# Nanobody replacements against a Nitrososphaerota response regulator

The target is a response regulator from Nitrososphaerota, possibly a single domain of it: MATANKIRVLIIDDNEDVTEAVSDYIESIGDSCTSVNDGKQGLEVIKKEGHNYDAIILDLAMPDFSGYQVLESLKNQGLIEPNNIIIFTASSILDKDVQELMLIGIKTILPKPLSLEHLDETINRFRH

The starting nanobody, numbered sequentially along its chain: EVQLVESGGGLVQAGGSLRLSCVASGITISFGPNAWYRQPPGNERDWVATIFSTKIAYADSVKGRFTVSRDNAKNTLYLQMNSLEPEDTATYYCWDFWDKIWGQGTLVTVSS

The two are predicted to dock like this:
Amino acid sequence: MATANKIRVLIIDDNEDVTEAVSDYIESIGDSCTSVNDGKQGLEVIKKEGHNYDAIILDLAMPDFSGYQVLESLKNQGLIEPNNIIIFTASSILDKDVQELMLIGIKTILPKPLSLEHLDETINRFRH
Amino acid sequence: EVQLVESGGGLVQAGGSLRLSCVASGITISFGPNAWYRQPPGNERDWVATIFSTKIAYADSVKGRFTVSRDNAKNTLYLQMNSLEPEDTATYYCWDFWDKIWGQGTLVTVSS
């Protein structure tokens, strides 16, 4: 395909430096990125506006309302698979937790610290 | 469309080794997520290992004995199986999480 569609990304991570870096990169390559720095707000955005995004990057380790809590709420409502959830997590995740996350229907897991190469490859899988 | 084709299965003595291959066509499988599963005779499919990005997660029953690797240039996922036990006897399947595609399976039989 000579022309690719614009990818719309939502990133939910309490670390503003992370969301700024990811957002700046995604916009620099011609796609769009919306940042949310609070887990509870992120959950509400997914429930209300998730259909507006091609991919949602979700951090697991957020204070007050964790990414695990976001996933549990979405799972209970059947909203995991429709929203193309990509987990962004520290490298210490247990192997059994990886299998459990994949079983609930997330698209993939990106380990921290984020490689721009891996982010780029992941985003490009949504292009048509 | 995506097609996954496993190979490398066969009969091996306990304590032996085999290397399974899963060749993908119709899509590039770089960075995953892809998995190996196995189905022992008369039982349900069991998870073996999942590769995602540069990380690999293993089921406890195979950890330390099995190794997953991927060759992006060959669009191929590998499962190196060492110190095989009769309990490892199963049909081994490759799985692509992104396109939700199973391979046809390759039979591994470990004799005591």

All structures and binding outcomes here come from prediction, and none has been measured.

## Round 1: F31Y and F97Y

Binder Phe31 rests against target Glu117, His118 and Glu121, and Phe97 against target Met102. What happens when both become tyrosine?

Prediction: Binding is improved, and this variant becomes the incumbent. Both rings keep their partners, and Tyr97 adds a hydrogen bond to target Gln99. That bond may explain the gain, though neither replacement is tried alone.

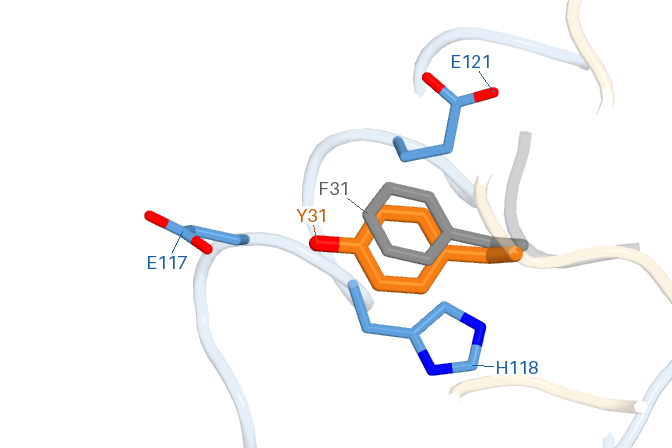
F31Y beside Glu117, His118 and Glu121, with the old side chain gray, the new one orange and target residues blue. Dashes in these pictures mark polar contacts in a single prediction; the text counts only contacts that most of the models share.

## Round 2: W98Q

Binder Trp98 lies against target Lys107, Thr108, Thr122, Arg125 and Phe126. Can glutamine stand in?

Prediction: The replacement is computed to be highly unfavorable, and the binder cannot be placed reliably. A small polar side chain probably cannot cover this patch as the broad indole ring does.

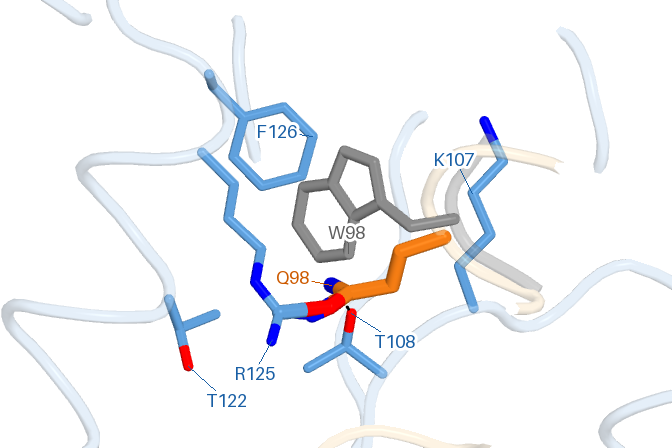
W98Q with target Lys107, Thr108, Thr122, Arg125 and Phe126.

## Round 3: F52R and Y58R

Binder Phe52 contacts target Val98 and Ile109, while the Tyr58 backbone hydrogen-bonds to target Asp95. How does arginine fare at both positions?

Prediction: The pair is far inferior by the score, with no dependable binding arrangement. A charge among nonpolar residues at position 52 could be costly, but either replacement may be responsible.

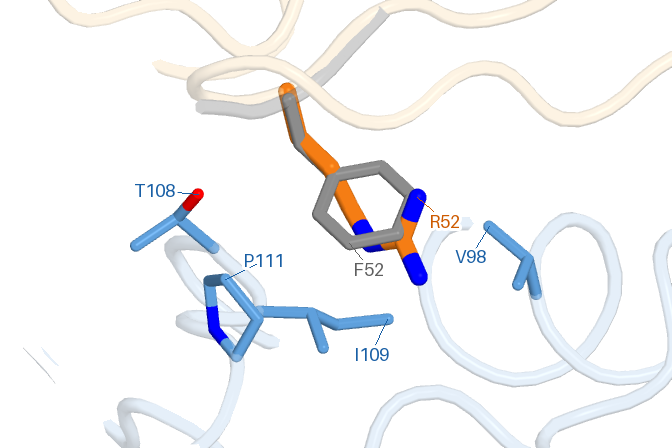
F52R near target Val98, Thr108, Ile109 and Pro111.

## Round 4: Y58I

Binder Tyr58 reaches target Asp95 through its backbone. What does an isoleucine side chain do here?

Prediction: Binding is reduced, although the backbone bond survives. Elsewhere, binder Gly32 loses its bond to target Arg125, while binder Thr28 and Asp96 engage that arginine. The tyrosine may influence how the binder sits.

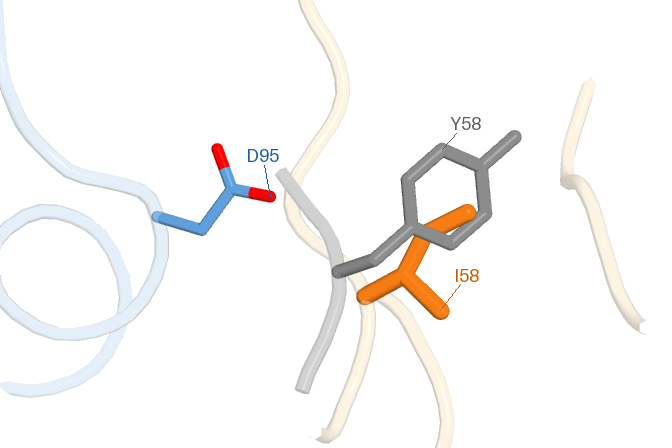
Y58I beside target Asp95.

## Round 5: Y58E

What if binder Tyr58, with its backbone bond to target Asp95, becomes glutamate?

Prediction: Binding is sharply reduced. Glu58 makes no lasting contact with the target, and contacts shift around the binder's CDR1 loop. Repulsion between the new carboxylate and Asp95 is a plausible cause.

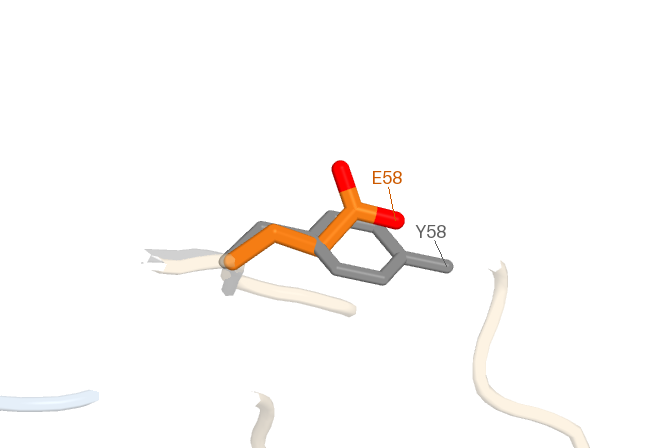
Y58E, with the old binder laid onto the new pose and no target residue close enough to draw.

## Round 6: Y31W and T50R

Binder Tyr31 meets target Glu117, His118 and Glu121, and Thr50 grazes target Val98, Gln99 and Met102. How do larger side chains fare?

Prediction: Together they are computed to be very unfavorable. Trp31 loses Glu117, Arg50 makes only glancing contacts, and binder Tyr37 and Trp47 lose their hydrogen bonds to Gln99. Arginine may crowd that network, though its effect is not isolated.

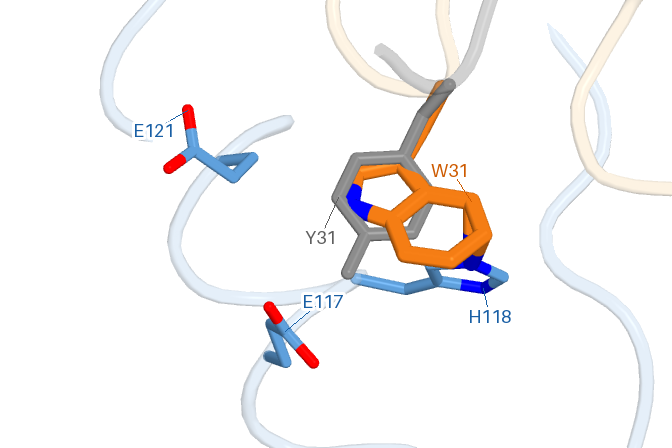
Y31W with target Glu117, His118 and Glu121.

## Round 7: Y58L

Can leucine take over from binder Tyr58, whose backbone bonds to target Asp95?

Prediction: Leucine is inferior by the score. As with isoleucine, the bond persists, but binder Gly32 loses target Arg125 and binder Lys55 leaves target Ser91 and Pro111. Tyrosine seems to offer something that its direct contacts do not explain.

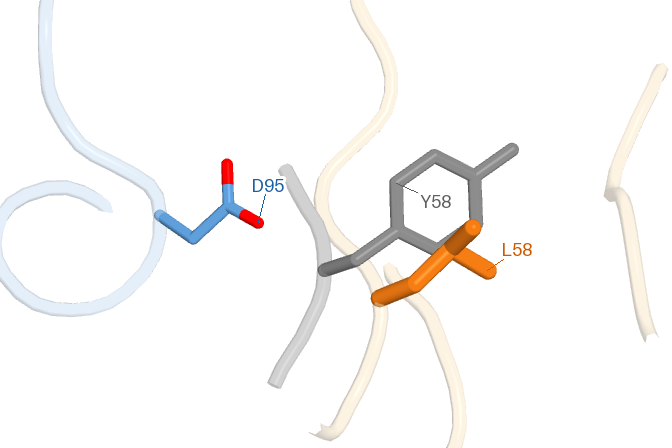
Y58L beside target Asp95.

## Round 8: P33R and S53L

Binder Pro33 sits against target Met102 and Thr108. Ser53 touches target Pro111 and hydrogen-bonds to target His118. What follows from arginine and leucine, respectively?

Prediction: The combination is expected to be very harmful, leaving the binder's placement uncertain. Both side chains grow, so crowding is possible, and leucine lacks serine's hydroxyl.

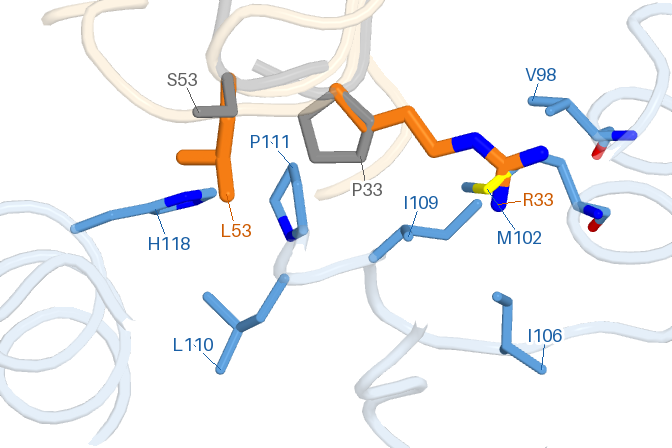
S53L and P33R laid onto the earlier design's pose, near target Val98, Met102, Ile109, Pro111 and His118.

## Round 9: F52V

Binder Phe52 leans on target Val98 and Ile109. What does the smaller valine do?

Prediction: Binding is greatly improved, making this the new incumbent. Val52 keeps both partners and adds target Met102 and Thr108. Binder Thr50 gains a hydrogen bond to target Gln99, though binder Ser53 loses its bond to target His118. A compact nonpolar side chain probably lets the CDR2 loop settle more snugly.

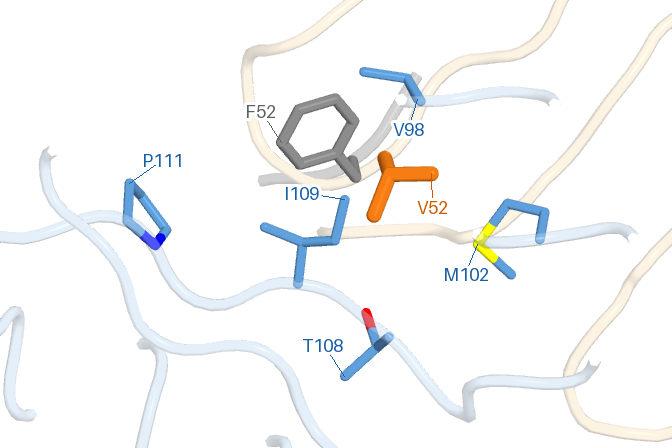
F52V among target Val98, Met102, Thr108, Ile109 and Pro111.

## Round 10: Y31L and G32L

Binder Tyr31 now contacts target His118 and Glu121, and the Gly32 backbone bonds to target Arg125. How does leucine suit these positions?

Prediction: The incumbent is superior by the score. Leu31 keeps both contacts, but Leu32 loses the bond and only brushes Arg125. Glycine's flexibility may matter, as may the lost aromatic ring.

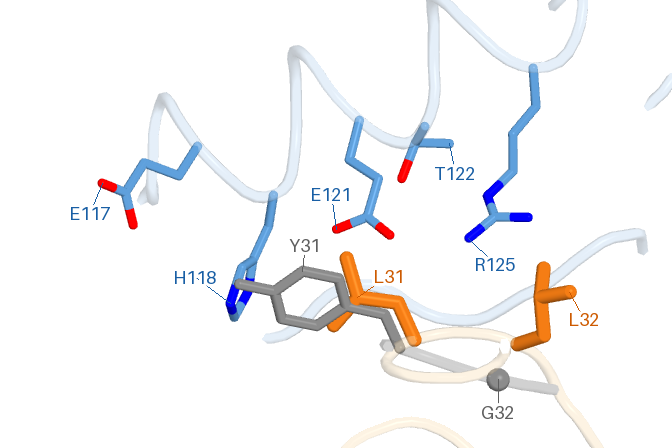
Y31L and G32L near target Glu117, His118, Glu121, Thr122 and Arg125.

## Round 11: T50R and A57S

Binder Thr50 hydrogen-bonds to target Gln99, and Ala57 touches target Asp95. What comes of arginine and serine, respectively?

Prediction: Binding is strongly reduced. Ser57 bonds to Asp95, but Arg50 merely rests against Gln99, and binder Trp47 loses that glutamine. Both variants containing Arg50 disturb the Gln99 network, suggesting arginine is too bulky, though it never appears alone.

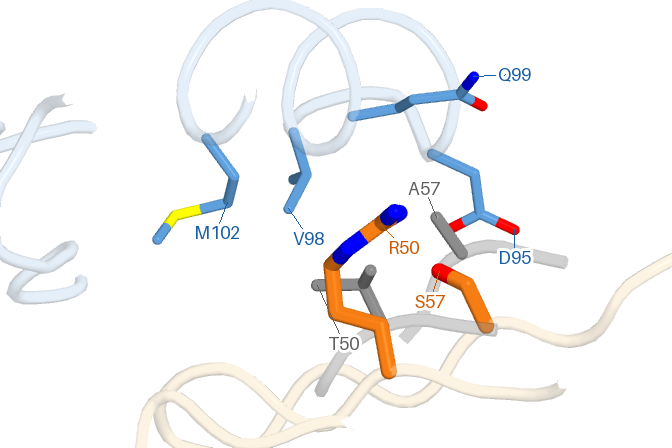
T50R and A57S with target Asp95, Val98, Gln99 and Met102.

## Round 12: Y31R and Y97R

Binder Tyr31 lies against target His118 and Glu121, while Tyr97 bonds to target Gln99 and contacts target Met102. Can arginines replace these rings?

Prediction: The pair is computed to be highly unfavorable, and no trustworthy complex emerges. Although the target has glutamates nearby, flexible charged chains probably substitute poorly for one or both rings.

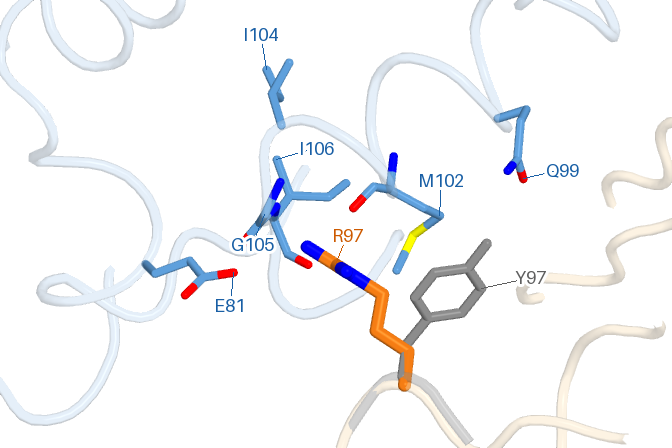
Y97R laid onto the earlier design's pose, near target Glu81, Gln99 and Met102.

## Round 13: G32E and W98F

Binder Gly32 bonds to target Arg125 through its backbone, and Trp98 spans target Lys107, Thr108, Thr122, Arg125 and Phe126. How do glutamate and phenylalanine compare?

Prediction: This variant is inferior by the score. Glu32 forms a salt bridge with Arg125, and Phe98 keeps most of the patch but loses Thr122. The smaller ring or the lost glycine may outweigh the new charge pairing.

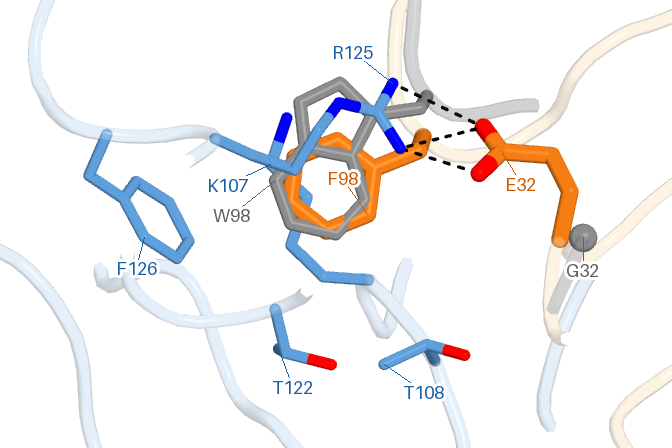
W98F and G32E with target Lys107, Thr108, Thr122, Arg125 and Phe126.

## Round 14: P33A

Binder Pro33 nestles against target Met102 and Thr108. What does alanine change?

Prediction: The replacement is expected to be harmful. Ala33 only skims those residues and target Lys107. Proline's ring likely fills the space better and may also stiffen the loop.

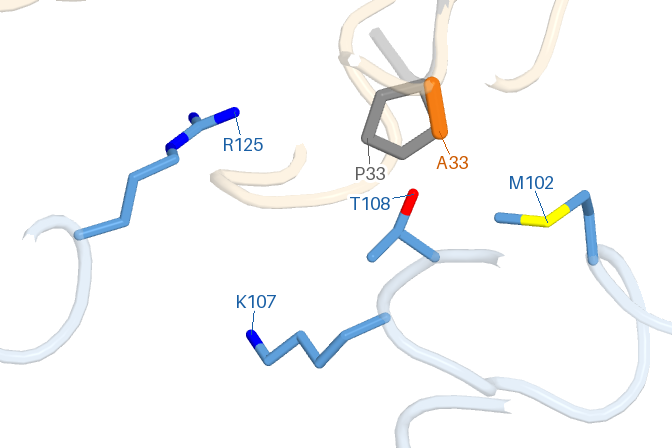
P33A near target Met102, Lys107, Thr108 and Arg125.

## Round 15: D99N

Binder Asp99 forms a salt bridge with target Arg125. What happens with neutral asparagine?

Prediction: Binding is essentially unchanged, and the incumbent stays. Asn99 has no persistent target contact, while the binder's Ser30 backbone picks up Arg125. The salt bridge appears dispensable, perhaps because this arginine has other partners available.

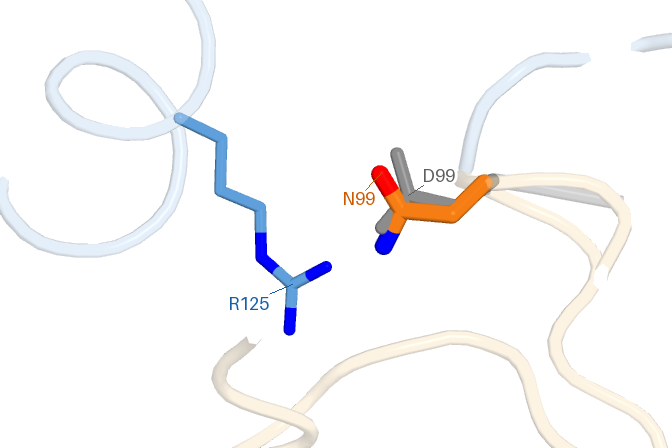
D99N beside target Arg125.

## Round 16: S30D and S53Y

Binder Ser30 lightly contacts target Glu121, and Ser53 touches target Pro111. How do aspartate and tyrosine fare, respectively?

Prediction: They are computed to be unfavorable. Tyr53 contacts target Ile109, Leu110, Pro111 and His118 and bonds to target Thr122, but Asp30 holds no stable contact and binder Val52 loses target Thr108. Repulsion from Glu121, or displacement by the large ring, could offset the added contacts.

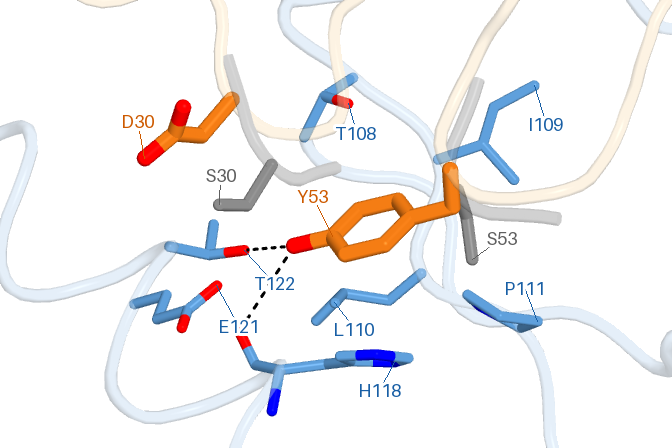
S53Y and S30D near target Ile109, Leu110, Pro111, His118, Glu121 and Thr122.

## Round 17: S53T and K55I

Binder Ser53 touches target Pro111, and Lys55 lies along target Ile93 and Val98. What do threonine and isoleucine bring, respectively?

Prediction: The pair is superior by the score and becomes the incumbent. Thr53 keeps Pro111 and hydrogen-bonds to the backbone of target Ile109, while Ile55 contacts both. These branched side chains seem to suit the nonpolar strand, though their contributions cannot be separated.

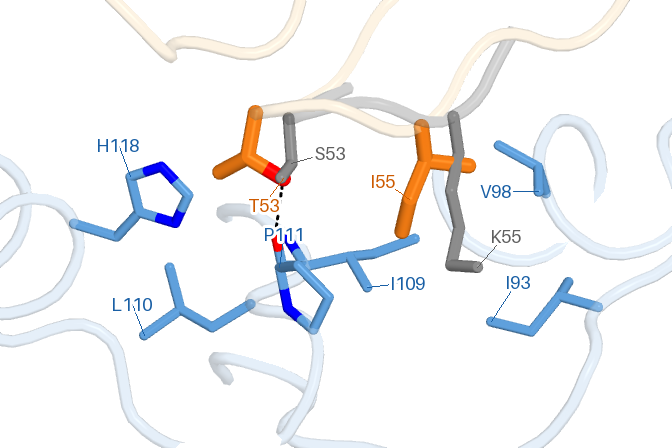
S53T and K55I with target Ile93, Val98, Ile109, Leu110, Pro111 and His118.

## Round 18: P33A

Binder Pro33 still contacts target Met102 and Thr108. How does alanine fare in the updated incumbent?

Prediction: Binding is reduced again. Ala33 makes only faint contacts, and binder Ser30 loses its backbone bond to target Arg125. The repeat supports a role for proline in both fit and loop shape.

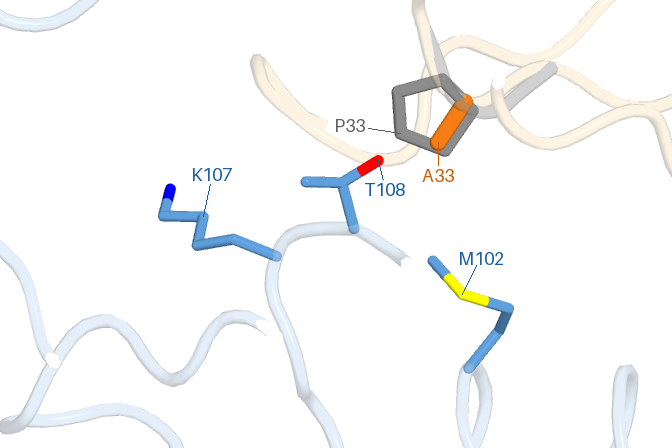
P33A beside target Met102, Lys107 and Thr108.

## The final design

The best design comes from round 17 and carries F31Y, F52V, S53T, K55I and F97Y. Its interface is confidently modelled, and its predicted binding is greatly improved over the start.

Final sequence: EVQLVESGGGLVQAGGSLRLSCVASGITISYGPNAWYRQPPGNERDWVATIVTTIIAYADSVKGRFTVSRDNAKNTLYLQMNSLEPEDTATYYCWDYWDKIWGQGTLVTVSS

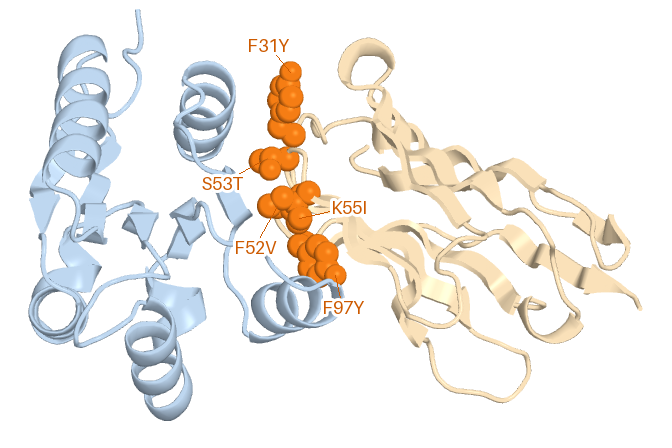
The final complex, with the target pale blue, the binder pale orange and the side chains that differ from the start as orange spheres.

## What this target wants

The predictions favor compact side chains against the target's Met102 and its Thr108 to Pro111 strand: binder Pro33, Val52 and, as a pair, Thr53 and Ile55. They also favor the broad Trp98 ring over the patch around target Thr122, Arg125 and Phe126, and Tyr31 beside target His118 and Glu121.

Among polar contacts, they favor surrounding target Gln99 with hydrogen bonds from binder Tyr37, Trp47, Thr50 and Tyr97, and keeping Tyr58 near target Asp95. Salt bridges join binder Lys63 to Asp95 and binder Lys100 to target Glu81, but these go untested, and the one from binder Asp99 seems optional.

The predictions argue against shrinking Pro33 or Trp98, replacing Tyr58 with an acidic or aliphatic residue, and, from paired replacements only, enlarging Gly32 or putting arginine into the interface. Added contacts do not guarantee better predicted binding.